Client: The target is the Cache 3/Cache 2 fusion domain-containing protein from Actinomycetota.

Target sequence: MPSQERELALDAAMLDIQGRAGRFGDPSLKDGVLSFGTTAIPKPDYEIVTQVQSDFGCHASIFVAKGDGFVRATTNVFRDHHRALNTDLDPTGPVIGPIKAGSSYRGPADILGEAHDTYYEPILDSDGAVIGAFLVAFIPEA

Starting binder: NYWFRRQLRRRYRELRGAGDREAFEVVLEKFREYYEGEDGEFFEEAFNRLEEEFEEEEERERRRRRR

Computed backbone of the complex, before any changes:
Amino acid sequence: MPSQERELALDAAMLDIQGRAGRFGDPSLKDGVLSFGTTAIPKPDYEIVTQVQSDFGCHASIFVAKGDGFVRATTNVFRDHHRALNTDLDPTGPVIGPIKAGSSYRGPADILGEAHDTYYEPILDSDGAVIGAFLVAFIPEA
Amino acid sequence: NYWFRRQLRRRYRELRGAGDREAFEVVLEKFREYYEGEDGEFFEEAFNRLEEEFEEEEERERRRRRR
């Protein structure tokens, strides 16, 4: 089980990604594009997830609702030397059910095949629809 | 910045409901360690507003209990 210190770090990192995205405005999903105010995800400079990484040294992603699931629209996670964009939120894992229901997930989950201590929060628009999710995560403690 | 303040307020209520008000304050302090410049000003303002709302709610509750 993660330490109290790790749990607090997950809480702080989530507030950080929510604030760094939310400062641009309210979220909306139009034509498959998630935006905060007029700022579309992903930003070309990957500012949001890069800043969260600088603040906490954690994995950070923003998912966008697509069909019955979610796709990683921006991330600081790399796979084979490429930013892991357009990868699916695992449709068979423990996270997608809670997120689709508008609930958070806190617990273990694989990020691209590697176990992490994870915290996912759904992104709801003004109508209460789930249009995406934030992810912050750390490699498990030794 | 209506959406972000809702996220902060929701998180605060979850921690308070669990009896972890002190833990929420620790989270805020840790968060403040990582802020600089314009980002720091934005978040500090949001936190100050949340604290003001909380104090107003406590004062209203104290007045109600005295009646």

Consultant: All structures and binding changes here are computational predictions, not measurements.

Client: The first step is Q7M. The binder's Q7 rests against the target's Q18.

Consultant: It is predicted to be neutral, so the starting design remains the current lead. Methionine keeps the same contact, suggesting that the glutamine amide is dispensable.

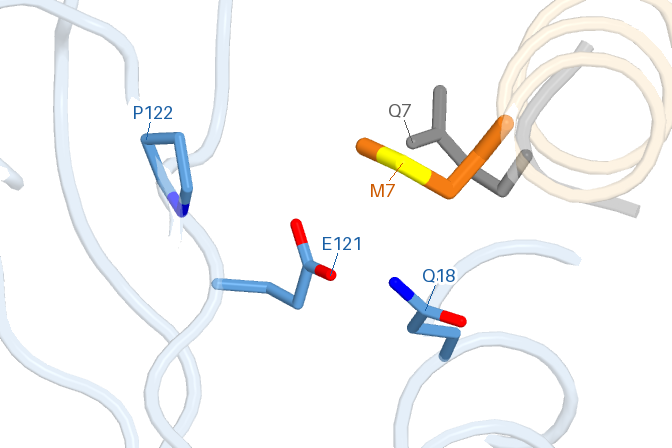
Q7M near the target's Q18, E121 and P122, with the old side chain gray, the new one orange and target residues blue. Throughout, dashed lines are the polar contacts of just the one model drawn; a bond that most other predictions lack is treated as absent in the text.

Client: What about Y2T? That tyrosine only grazes the target's D26.

Consultant: The modelled interface improves, and T2 is carried forward. Threonine also just brushes D26, while the binder's N1 now meets the target's G25. A smaller neighbor may help the binder's tip settle.

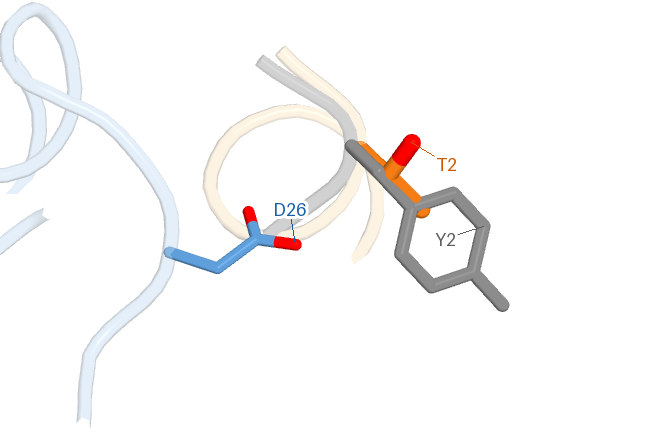
Y2T beside the target's D26.

Client: Next is V27A, in the second helix, where valine lies against the target's D11.

Consultant: This binder is predicted to bind more weakly, so valine stays. Alanine hardly reaches the target's L8, D11 and A12, and is probably too short to fill the space.

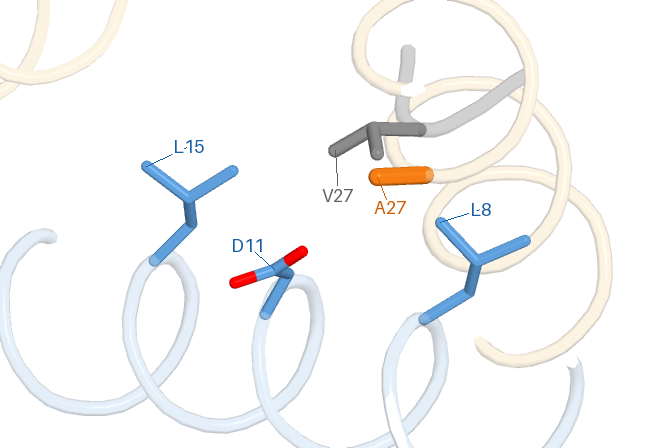
V27A with the target's L8, D11 and L15.

Client: And F31L? The phenylalanine sits on the target's L15 and D16.

Consultant: That is computed to be favorable and becomes the current lead. Leucine keeps those contacts and adds the target's F56, while the binder's Y34 gains a hydrogen bond to the target's D55 backbone. Some packing is lost elsewhere, but a branched hydrophobic side chain seems to fit better than a flat ring.

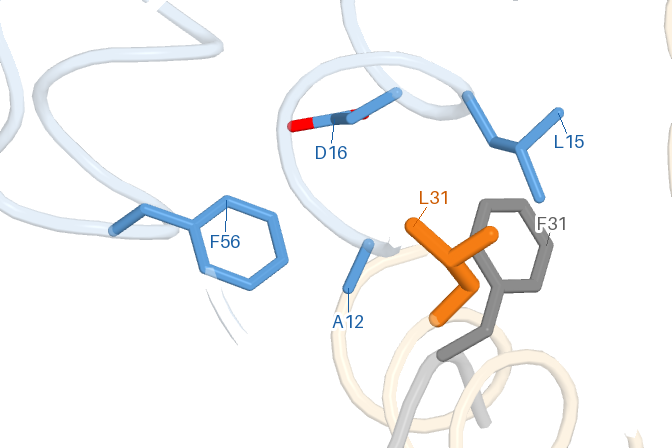
F31L among the target's A12, L15, D16 and F56.

Client: Now W3Y+Y34H+R49E. W3 contacts the target's Q18, G22, D26, P27, F36 and F134, Y34 lies on D55 and F56, and R49 has no lasting partner.

Consultant: The combination is more likely to bind, by the model, and all three are kept. Y3 retains tryptophan's contacts except G22. H34 preserves tyrosine's and adds a backbone hydrogen bond with the target's R20, while E49 stays off the interface. Smaller rings appear sufficient, but no single mutation can take the credit.

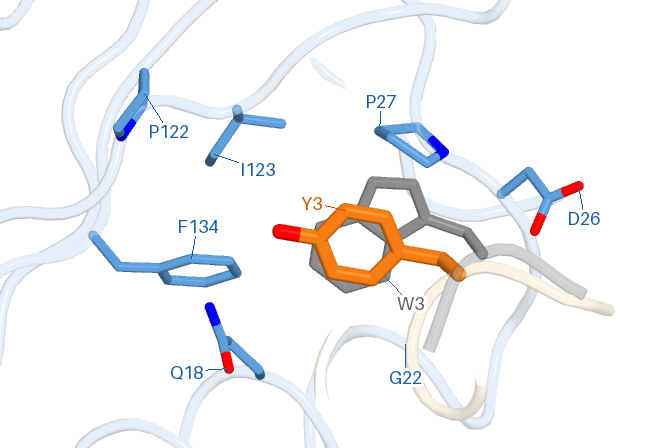
W3Y with target residues including D26, P27 and F134.

Client: What does L8D do? The binder's L8 leans on the target's L15.

Consultant: The modelled interface deteriorates sharply, and leucine stays. Aspartate contacts the target's Q18 instead, and the binder's N1 and T2 lose hydrogen bonds to the target's R23 and D26. A charge beside hydrophobic L15 is probably costly enough to shift the binder.

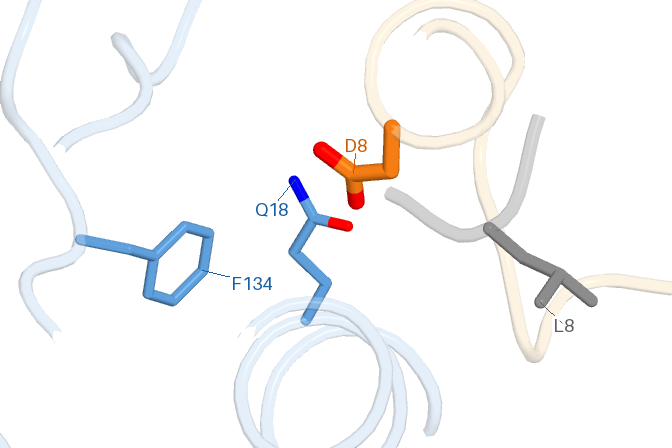
L8D near the target's Q18 and F134, with the old binder overlaid on the new pose.

Client: Then L8F+R11K+A23F. The binder's L8 touches the target's L15, and A23 skims the target's L8. R11 forms salt bridges with the target's D11 and E121, and contacts L15 and Y119.

Consultant: The set is predicted to be strongly deleterious and is dropped. F8 still meets L15, and F23 reaches the target's Q4 and L8, but the binder's F4 loses L15 and Q18. K11 keeps the D11 bridge while losing E121 and the packing on Y119. Crowding by the rings or the loss of arginine's broad tip could be responsible.

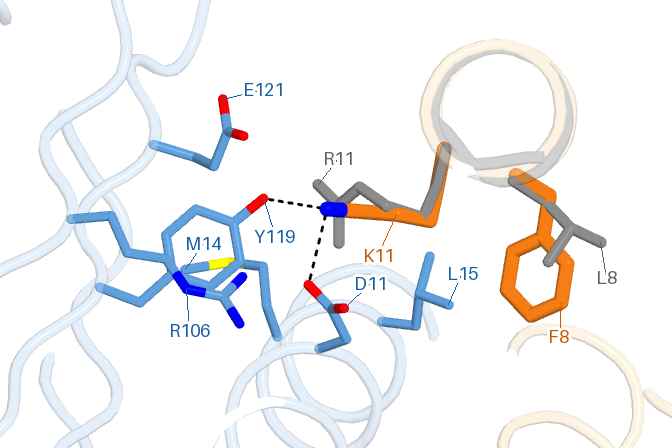
R11K and L8F with target residues including D11, L15, Y119 and E121.

Client: How about L31H? Leucine now nestles among the target's A12, L15, D16 and F56.

Consultant: Predicted binding is much weaker, so L31 remains. Histidine hydrogen-bonds to D16 and lies against the target's G19 and R20, abandoning A12, L15 and F56. As both leucine and phenylalanine fare better, this spot probably needs hydrophobic packing that a hydrogen bond cannot replace.

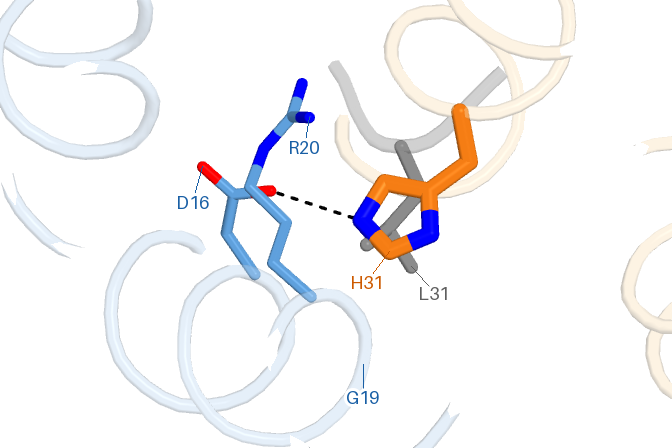
L31H with the target's D16, G19 and R20, the old binder overlaid on the new pose.

Client: And K30R? The lysine runs along the target's L8 and A12.

Consultant: The model sees no real change, and the current lead stands. Arginine trades that packing for a salt bridge with the target's E5, and the binder's V26 also loses the target's L8. Gain and losses may cancel.

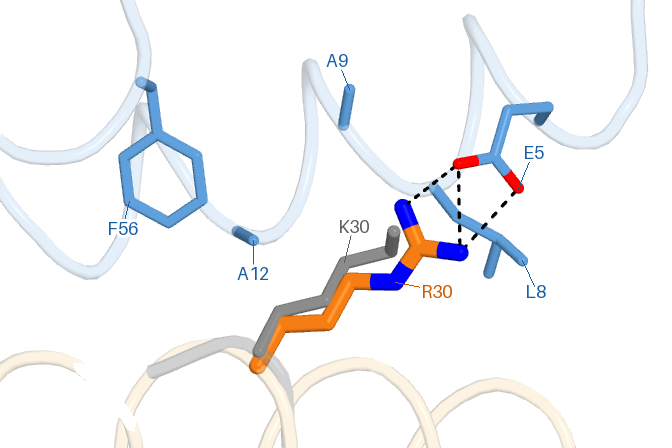
K30R near the target's E5, L8, A9, A12 and F56.

Client: Next, T2E+F4I+D39T. T2 has a backbone hydrogen bond with the target's D26, F4 covers L15, Q18 and G19, and D39 pairs with R23.

Consultant: This is computed to be highly unfavorable, and none is kept. E2 loses the hydrogen bond and brings a negative charge near D26. I4 gives up L15, and T39 reduces the salt bridge to a hydrogen bond. Each could hurt, but their effects cannot be separated.

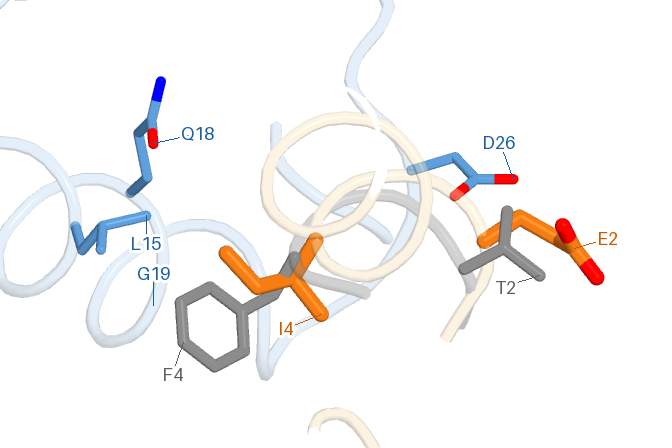
F4I and T2E with the target's L15, Q18, G19 and D26.

Client: What of F42Y, in the third helix? The ring rests on the target's R23.

Consultant: It is about as likely to bind, by the model, so F42 stays. Tyrosine makes the same contact, and its hydroxyl appears to add nothing.

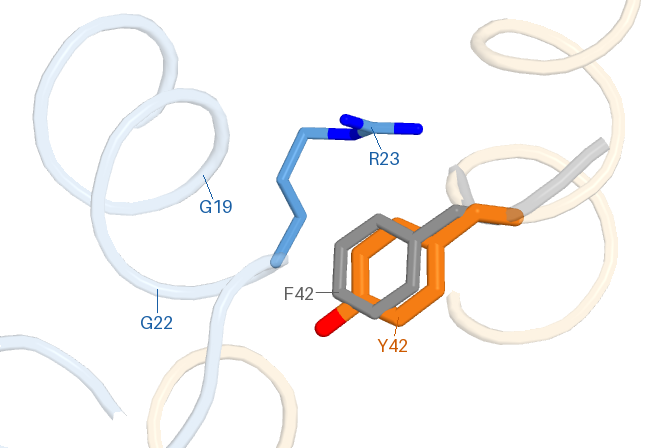
F42Y beside the target's G19, G22 and R23.

Client: Now G17S+D20L+L50V. None of those binder residues consistently touches the target.

Consultant: The design is predicted to bind more tightly and becomes the current lead. The new residues make no steady contact either, and some packing on the target's Q18 and L8 disappears. The contacts do not explain this gain.

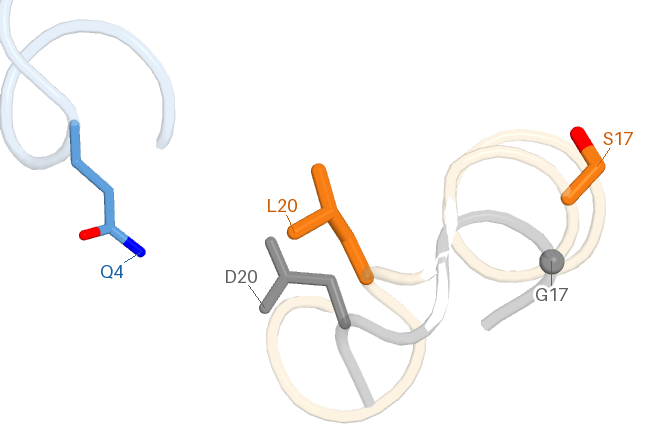
D20L and G17S with the target's Q4.

Client: And N1M+E29I+E45R? N1 hydrogen-bonds to the backbone of the target's R23, while the other two have no stable contact.

Consultant: The effect is predicted to be neutral, and they are set aside. None of the replacements engages the target. The binder's T2 and Y3 lose their hold on the target's D26, but its R6 gains a salt bridge there, perhaps compensating.

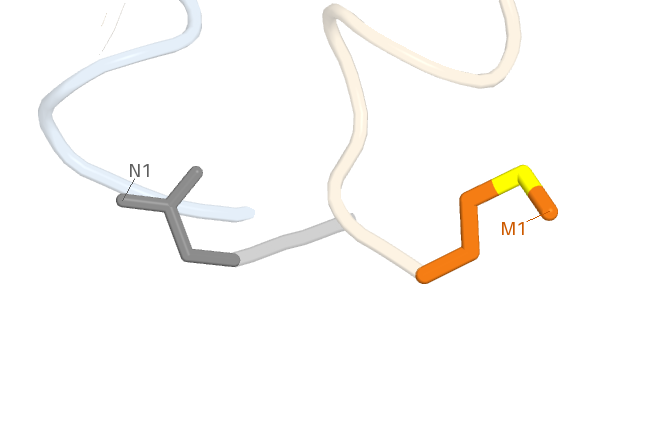
N1M with the old binder overlaid on the new pose and no target residue close enough to draw.

Client: What about Q7R? The glutamine still lies against the target's Q18.

Consultant: The modelled interface is essentially unchanged, so Q7 remains. Arginine rests on Q18 without forming a salt bridge. Glutamine, methionine and arginine all seem to provide enough length for this contact.

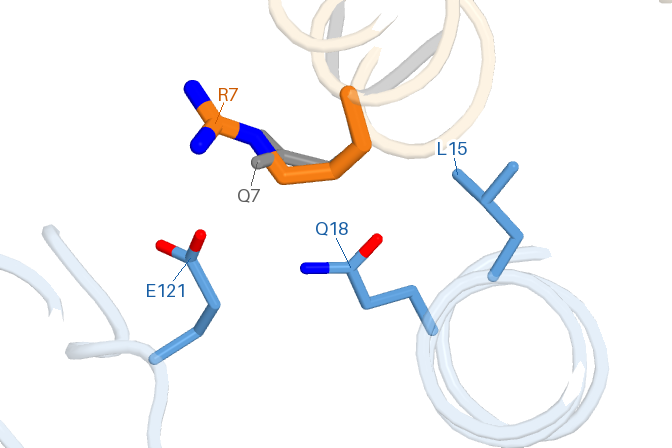
Q7R with the target's L15, Q18 and E121.

Client: Then R10K+F24M+K30L. R10 pairs with the target's E121, F24 has no regular contact, and K30 touches A12.

Consultant: Predicted binding holds level, and the current lead is retained. K10 keeps the salt bridge, M24 grazes the target's L15, and L30 still meets A12. With the main contacts preserved, little change is plausible.

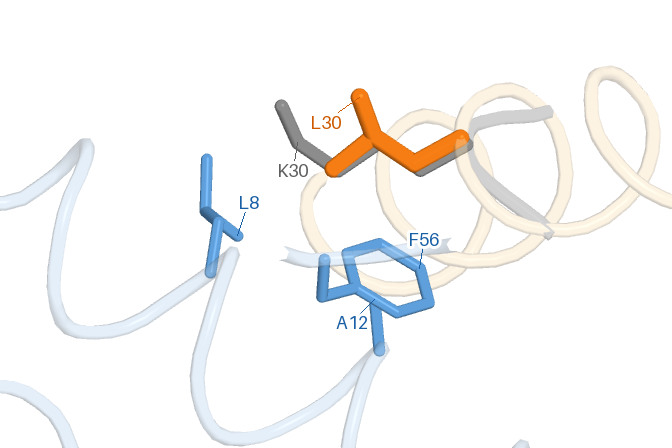
K30L near the target's L8, A12 and F56.

Client: How does A23E+G40K+F54A+R62G fare? A23 just brushes the target's L8, and the others make no persistent contact.

Consultant: Together they are predicted to be beneficial and are kept. E23 lies along the target's L8 and hydrogen-bonds to Q4, while the other three remain off the interface. The binder's R6 and D39 gain salt bridges with the target's D26 and R20, though R11 loses L15. Glutamate's reach may help, but it is never tested alone.

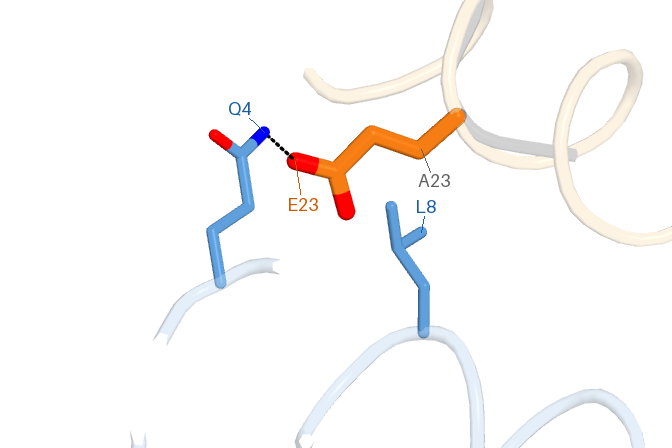
A23E with the target's Q4 and L8.

Client: Which design is best overall?

Consultant: The one from that step. It is far more likely to bind than the start, by the model, and its predicted interface is confident.

Final binder: NTYFRRQLRRRYRELRSAGLREEFEVVLEKLREHYEGEDKEFFEEAFNEVEEEAEEEEEREGRRRRR

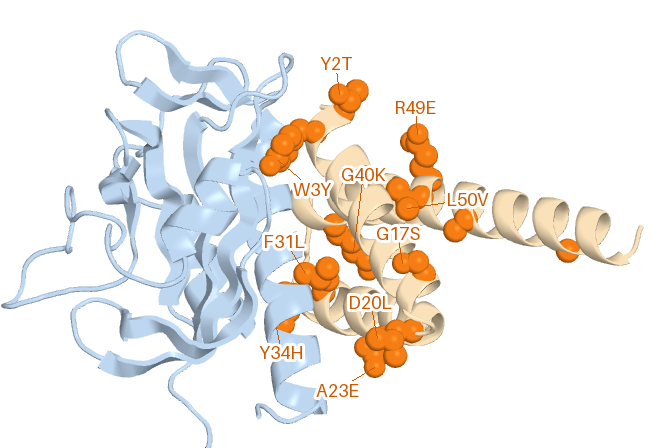
The final complex, with the target pale blue, the binder pale orange and side chains differing from the start as orange spheres.

Client: So what does this target want from a binder?

Consultant: The predictions favor hydrophobic packing along the target helix bearing A12 and L15, supplied by the binder's F4, L8, V27 and L31. Leucine at 31, which also reaches the target's F56, is the best-supported choice. Around this core, the favored design places aromatic Y3 on the target's P27, F36 and F134, H34 on D55 and F56, and F42 and F43 near G19. A small threonine does better than tyrosine at binder position 2.

At the edges, the binder's R6, R10 and R11 pair with the target's D26, E121 and D11, its D39 with R20 and R23, and its E23 with Q4, though none of these pairings is tested alone. Binder positions 7, 30 and 42 tolerate the substitutions tried.

The predictions argue against aspartate at binder position 8, histidine at 31 and alanine at 27. A new polar contact is unlikely to repay lost packing in that core.